# Exploring an antibody interface on phosphoribosyl-AMP cyclohydrolase

Our target is phosphoribosyl-AMP cyclohydrolase from Lacticaseibacillus paracasei, an enzyme of histidine biosynthesis. The site we are looking at combines a helix with neighboring strands and loops.

Here is the target sequence: MITLDWEKANGLITTVVQDATTKQVLMVAYMNQESLAKTMATGETWFWSRSRKTLWHKGATSGNIQMVKTIAVDCDADTLLVTVDPAGPACHTGHISCFYRHYPEGKDLT

And here is our starting binder, an antibody Fv: VH: QVQLVQSGAEVKKPGASVKVSCKAFGYTSDIFAIHWVRQAPGQGLEWVGWIVPALGYTNYAQKFQGRVTMTRDTSISTAYMELSRLRSDDTAVYYCARPSVPTDGMAIWGQGTMVTVSS VL: DIQMTQSPSSVSASVGDRVTIACRASESIYKVLNWYQQRPGKAPQLLIYAASYLASGVPSRFSGSGSGTDFTLTINSLQPEDFATYYCQQFGGLYDTFGGGTKLEIK

Folding the sequences together gives this model.
Amino acid sequence: MITLDWEKANGLITTVVQDATTKQVLMVAYMNQESLAKTMATGETWFWSRSRKTLWHKGATSGNIQMVKTIAVDCDADTLLVTVDPAGPACHTGHISCFYRHYPEGKDLT
Amino acid sequence: QVQLVQSGAEVKKPGASVKVSCKAFGYTSDIFAIHWVRQAPGQGLEWVGWIVPALGYTNYAQKFQGRVTMTRDTSISTAYMELSRLRSDDTAVYYCARPSVPTDGMAIWGQGTMVTVSS
Amino acid sequence: DIQMTQSPSSVSASVGDRVTIACRASESIYKVLNWYQQRPGKAPQLLIYAASYLASGVPSRFSGSGSGTDFTLTINSLQPEDFATYYCQQFGGLYDTFGGGTKLEIK
């Protein structure tokens, strides 16, 4: 049984979301114990919104639900890789992935 | 394939407590929640709560807050539900259930445990 | 809590009929809804998950549809083994809730 390092993560585990089929990294968000428990209990991603300070059920309003396939933990136990079957774009901008711009130019990766 | 086997029927008096066990057999993953659902005689299904065994994190229906405790022993793949201060209207069949894949809710059900609360 | 209103509470039908059962959620749950069948004296069995996906081994005469607040379970060409009670269940909110059930009886 692996125990996550909540203390090192300061109560918020970094979560990388990846398309289970294409392997594309879709987004990065954060989970506290409650949102991770909801994710595991529902099979859909739930995050903790740092800006709103509340639970966030990804896609509950937009319909762009992320159906969980697997959860992996990194070697330090402070970061999760969640593979999903996405129902639609991960980004509120309509892009499949939130990682669609070049740094530092800001031009779309296409 | 995963099977859930529950402890046997219980007869209790009002004010007592009951602890029902739910043991998993076959391949299991700690990614899943174990749900507890009850059904009073002739009535519908009522969700009691869930536990995520990997985290020990619990979520109880408001009706049961303060009276229910869900625990687990991951070394023997067993979940427990304890209900205290029993009343006659707690008489029901208590089921445990879990998903077979992360998204299919309550795909796998235990056989149920009849708990009878009578004076 | 999200309330689930299930209708009708009972329906009488004949083998071969088409039967439709409805669930309404008190607030949007997108497609986070399952359907269960329960035969007398047995544990419930999953029929439909995520509003429209058939569980393993479920006959194709069963189908689910809907999103948001309004959901339906449809049984095409009713068979003798389909006489049971049907429940919807949401898990999109903080707490899970079941509909009140629909008893399907032979006419």

On the target, the helical part of the site runs from Q33 to T42, followed by the loop residues G43 and E44. Another loop spans A60 to I65, and the strands contribute W46, H57, M67 through I71, and D85.

I mark binder residues HC for the heavy chain and LC for the light chain, numbered sequentially along each. Residues without either label belong to the target. All the structures here are computed, so every effect on binding is a prediction rather than a measurement. We compare each candidate with the best design so far, which I call the reference.

## 1. LC G93→S

We begin in CDR-L3, where the backbone of LC G93 hydrogen-bonds to target K38, and we put in serine. For the binder in complex with the target, this change is predicted to reduce affinity sharply, so the starting design remains the reference.

The candidate has no reliably modeled placement, which leaves us no new contacts to read. Glycine permits backbone shapes that other residues resist, and this loop may need one.

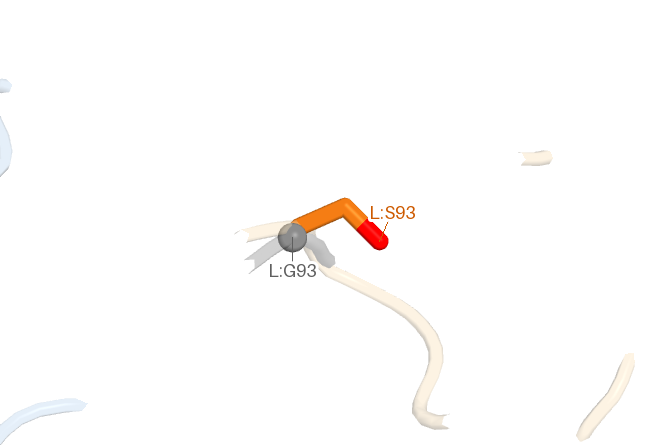
LC G93→S, with the old side chain in gray and the new in orange; target residues, blue in these close-ups, are too distant to appear here. In every panel, a dashed line is a polar contact in that particular model; a bond that most other predictions lack is treated as absent in the text.

## 2. HC D104→P

In CDR-H3, HC D104 makes no consistent contact with the target. When it becomes proline, predicted binding improves, and this candidate becomes the reference.

The proline rests against target G43, E44 and M67, and the binder shifts its position. HC F32 now meets M40 and G43, while HC I31 trades M40 for T70. HC W50 loses K38, and HC Y57 loses E34. A plausible reading is that the compact, uncharged ring fits this patch and stiffens the loop, though the wider rearrangement may contribute too.

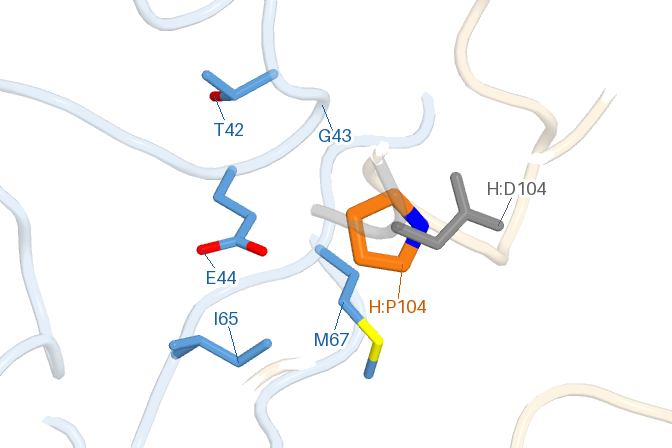
HC D104→P near target G43, E44 and M67, with the earlier binder overlaid on the new pose.

## 3. LC Y53→R

LC Y53, in CDR-L2, lies against target G63 and A87 and hydrogen-bonds to the G63 backbone. With arginine here, the prediction is essentially unaltered binding, and we keep the reference.

Arginine preserves the hydrogen bond and the A87 contact, which may explain the tolerance. Packing against G63 goes, as do some contacts elsewhere, including the hydrogen bond from LC F91 to K38, at no clear cost.

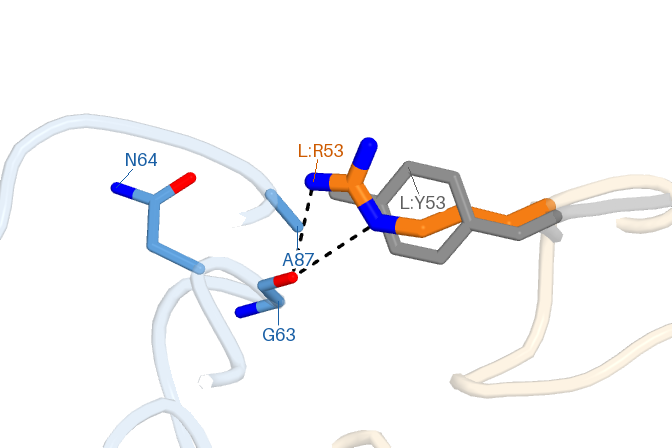
LC Y53→R beside target G63, N64 and A87.

## 4. HC L55→V

Now we move to CDR-H2, where HC L55 sits against L36 and M40 on the target helix. We shorten it to valine, and the computed consequence is that binding worsens. Leucine stays.

Valine only grazes M40, and a new contact between LC F91 and W46 does not make up the difference. Both side chains are hydrophobic, so the likely issue is reach.

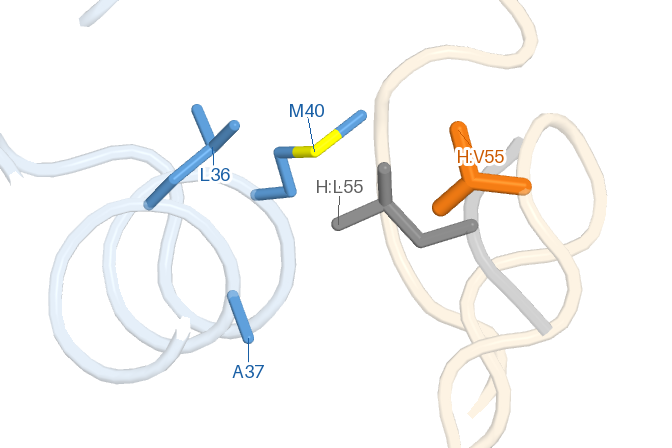
HC L55→V with target L36, A37 and M40.

## 5. LC Y49→W

LC Y49 is a framework residue that touches target I65 and M67. We enlarge it to tryptophan. For binding to the target, this is predicted to be very harmful, and the reference stands.

Notice that tryptophan still touches both residues. The differences lie elsewhere: LC K31 gains packing against A60 but loses S62, LC Y30 loses T61, and HC W50 loses A37. The larger ring may disturb how the binder sits, but these contacts do not fully explain so large a penalty.

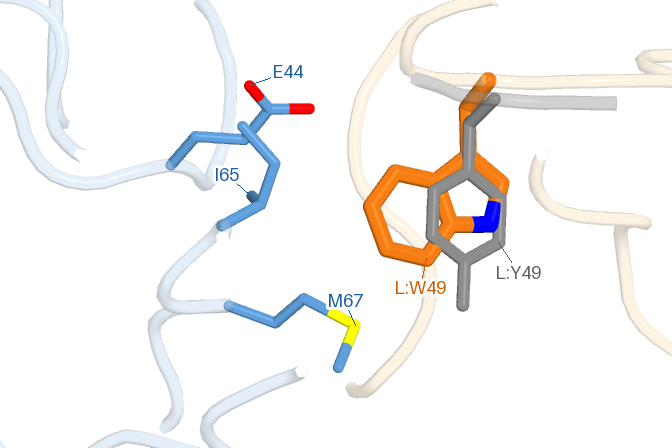
LC Y49→W near target E44, I65 and M67.

## 6. HC V52→I

Back in CDR-H2, HC V52 contacts target A37 and M40. As for isoleucine in its place, the candidate is expected to bind much like the reference, so we keep valine.

Isoleucine touches the same partners. Meanwhile HC L55 loses L36, and LC F91 picks up W46. There seems to be room for the extra carbon, but little use for it.

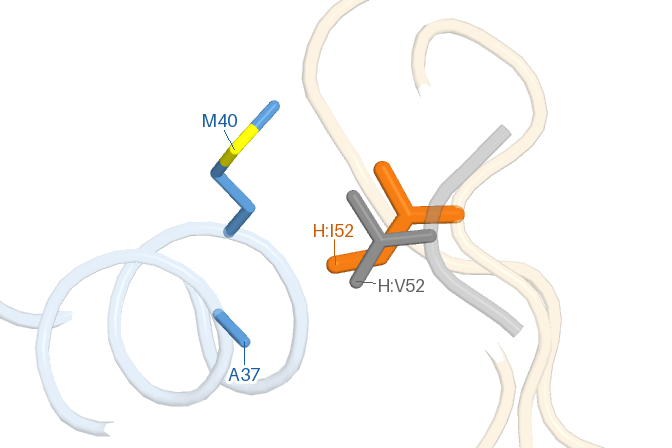
HC V52→I alongside target A37 and M40.

## 7. HC H35→I

HC H35, in CDR-H1, hydrogen-bonds to the backbone of target A41. We replace it with isoleucine. In the modeled complex, this is an affinity-enhancing change, and it joins HC P104 in the reference.

Isoleucine cannot make that hydrogen bond and only brushes A41, while HC Y57 regains E34. The contacts alone do not settle why this helps. Perhaps a nonpolar side chain packs better within the antibody, or the histidine's bond does not repay the cost of shedding water.

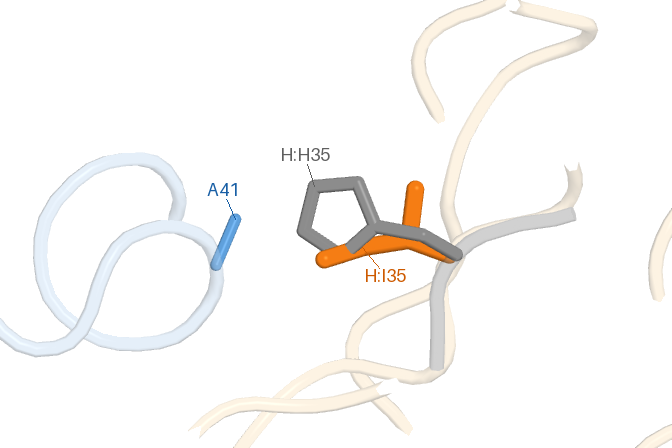
HC H35→I next to target A41.

## 8. HC I31→V

In the same loop, HC I31 leans on the target strand at T70 and I71. We trim it to valine, and predicted binding suffers. The reference keeps isoleucine.

Valine holds on to I71 but loses T70. In the other chain, LC K31 gains a hydrogen bond to the S62 backbone and LC Y53 reaches I65, without rescuing the candidate. I infer that isoleucine's extra carbon provides useful coverage of the strand.

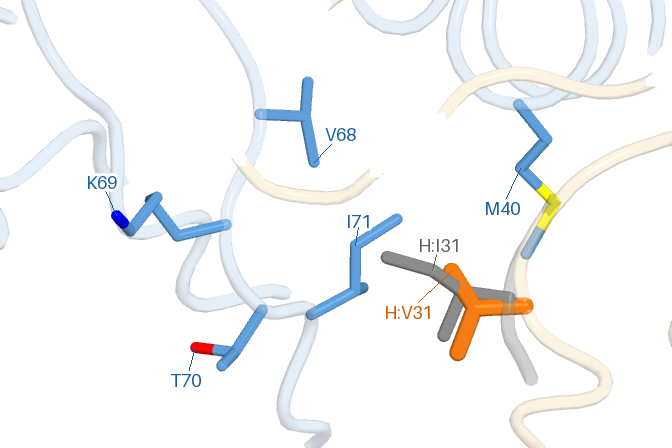
HC I31→V with target M40 and V68 through I71.

## 9. LC Y53→R

We return to arginine at LC Y53, now with HC I35 in place. The tyrosine again touches target G63 and A87 and bonds to the G63 backbone. The computed result is little difference in binding, so tyrosine stays.

Arginine again retains the hydrogen bond and the A87 contact, and this time HC I31 gains M40. Similar outcomes in both backgrounds suggest that the aromatic ring is dispensable when another side chain supplies those interactions.

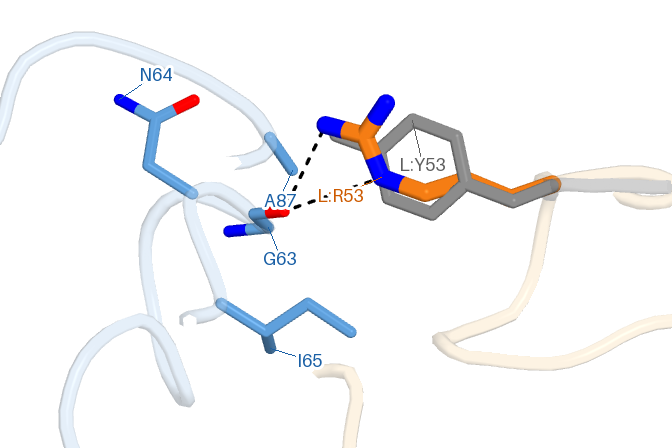
LC Y53→R among target G63, N64, I65 and A87.

## 10. LC G92→Q

LC G92, in CDR-L3, has only a glancing contact with target W46. Here we introduce glutamine, and the predicted consequence is that binding improves. We carry this change forward in the reference.

Glutamine lightly touches W46, H57 and A60. Its length probably lets it cover surface that glycine cannot reach, although contacts this faint make the explanation tentative. Compare the neighboring LC G93: adjacent glycines can respond very differently to gaining a side chain.

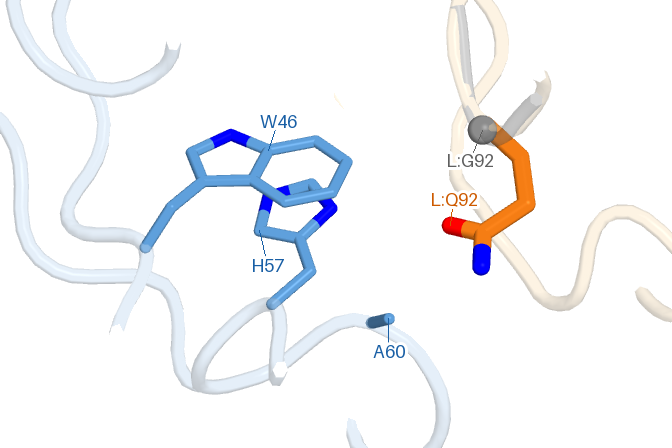
LC G92→Q near target W46, H57 and A60.

## 11. HC P99→L

HC P99, in CDR-H3, nestles against target T42 and G43 at the end of the helix. Changing it to leucine is predicted to harm binding, and we retain proline.

Although larger, leucine only skims those residues. HC I31 loses T70, HC L55 loses L36, and HC V52 exchanges A37 for A41, while LC Q92 gains a hydrogen bond to H57. Proline may hold a loop shape that keeps the other heavy-chain loops well seated.

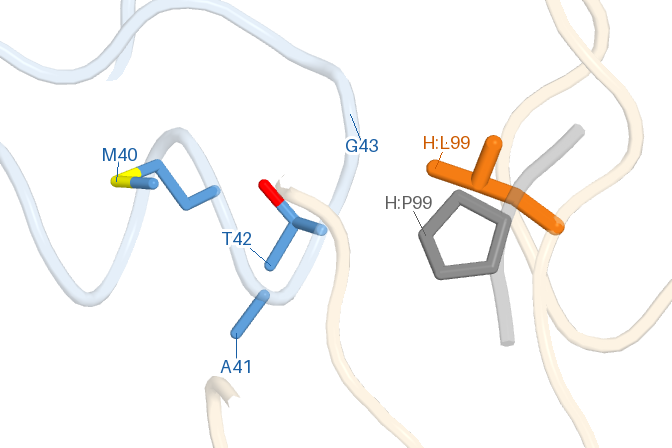
HC P99→L beside target M40, A41, T42 and G43.

## 12. HC I35→H

HC I35 is in marginal contact with target A41, and this candidate restores histidine there. For the modeled complex, the change is affinity-reducing, so isoleucine stays.

The hydrogen bond to the A41 backbone returns, HC Y57 bonds to Q33, and HC T74 touches M1. But HC Y57 loses its packing against E34 and A37, and HC L55 also loses A37. Both directions of this swap favor isoleucine, possibly because close packing along the helix is worth more than these hydrogen bonds.

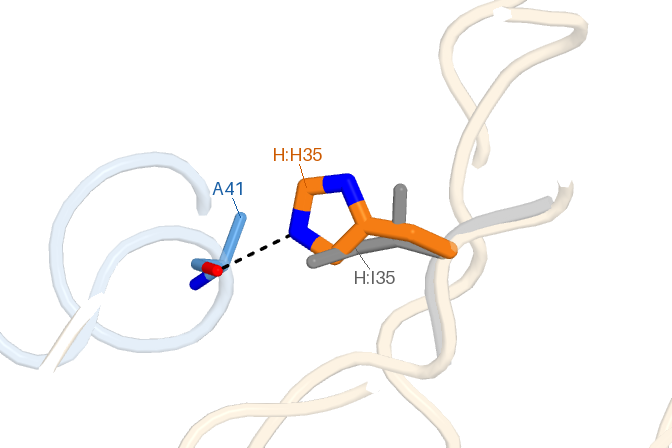
HC I35→H with target A41.

## 13. HC P102→M

Further along CDR-H3, HC P102 rests on target D85. On changing it to methionine, predicted binding is largely unaffected, and the reference remains.

Methionine gives up D85 for light contact with M67 and K69. The backbone of HC V101 gains a hydrogen bond to K69, while HC F32 loses M40. The gains and losses may roughly cancel.

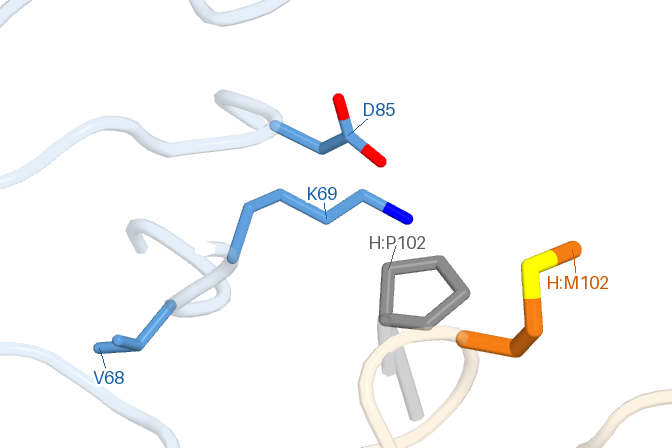
HC P102→M near target V68, K69 and D85.

## 14. LC F91→P

LC F91, in CDR-L3, contacts target T42, E44, W46 and H57, and its backbone hydrogen-bonds to K38. With proline here, the prediction is about the same binding as before. We keep phenylalanine.

Proline retains the hydrogen bond but none of that packing, and HC L55, HC P99 and LC Y30 also lose contacts. LC Q92, however, now settles against W46 and hydrogen-bonds to H57. That neighbor may be compensating, though the contacts only partly explain the tolerance.

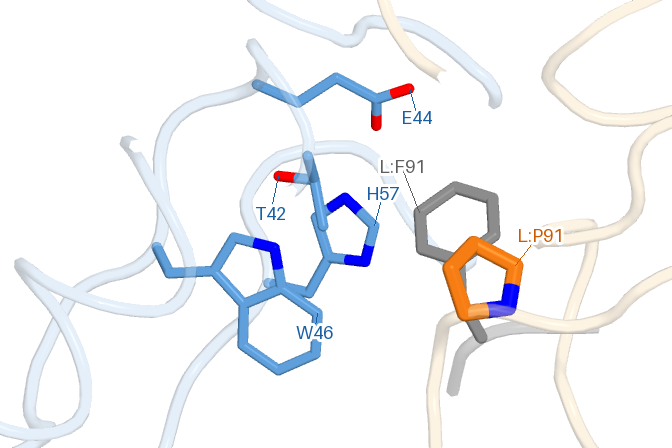
LC F91→P among target T42, E44, W46 and H57.

## 15. HC P104→R

HC P104 lies against target G43, E44 and M67, and we replace it with arginine. This candidate is expected to bind far more loosely than the reference, so proline stays.

Arginine keeps only M67. HC F32 loses M40, and HC W50 and HC V52 both lose A37, although contacts with A41, Q33 and M1 appear. You might expect a positive charge to suit E44, yet both aspartate and arginine do worse than proline. That points to compact shape and backbone constraint more than charge pairing.

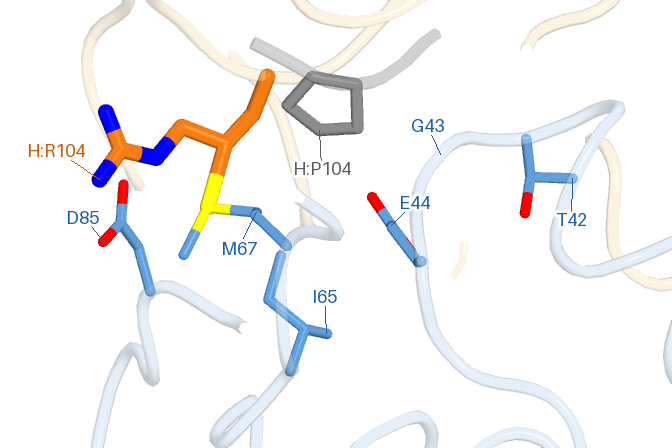
HC P104→R with target G43, E44, M67 and D85.

## What the predictions favor

The best design overall carries HC H35→I, HC D104→P and LC G92→Q. It is predicted to bind far better than the start, and its interface is modeled with confidence.

Here is its sequence: VH: QVQLVQSGAEVKKPGASVKVSCKAFGYTSDIFAIIWVRQAPGQGLEWVGWIVPALGYTNYAQKFQGRVTMTRDTSISTAYMELSRLRSDDTAVYYCARPSVPTPGMAIWGQGTMVTVSS VL: DIQMTQSPSSVSASVGDRVTIACRASESIYKVLNWYQQRPGKAPQLLIYAASYLASGVPSRFSGSGSGTDFTLTINSLQPEDFATYYCQQFQGLYDTFGGGTKLEIK

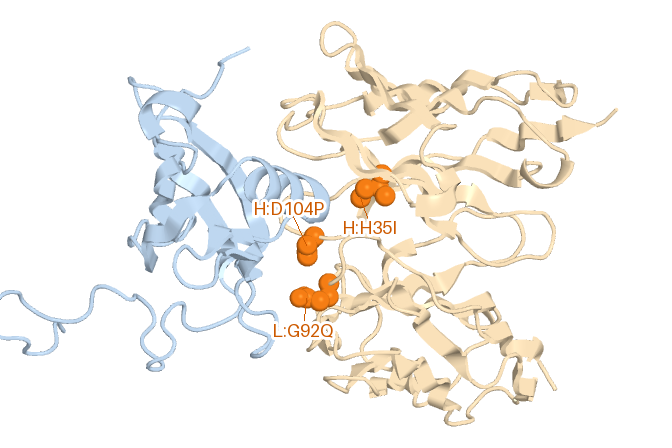
The whole final complex, with the target in pale blue, the binder in pale orange and side chains that differ from the start as orange spheres.

So what does this target want? Along its helix, the predictions favor hydrophobic and aromatic cover from HC W50, HC V52, HC L55 and HC Y57, with leucine's reach at HC 55. They prefer isoleucine to histidine at HC 35, near A41, and to valine at HC 31, against T70 and I71. Around G43, they favor compact prolines at HC 99 and HC 104.

On the light chain, they favor tyrosine at LC 49 against I65 and M67, glutamine at LC 92 near W46 and H57, and glycine at LC 93, whose backbone bonds to K38. There is some latitude at HC 52, HC 102, LC 53 and LC 91, at least for the replacements we have seen.

The predictions argue against shortening HC I31 or HC L55 and against leucine at HC 99. Above all, they argue against serine at LC 93, tryptophan at LC 49 and arginine at HC 104, each of which puts a larger side chain where the smaller one appears to fit.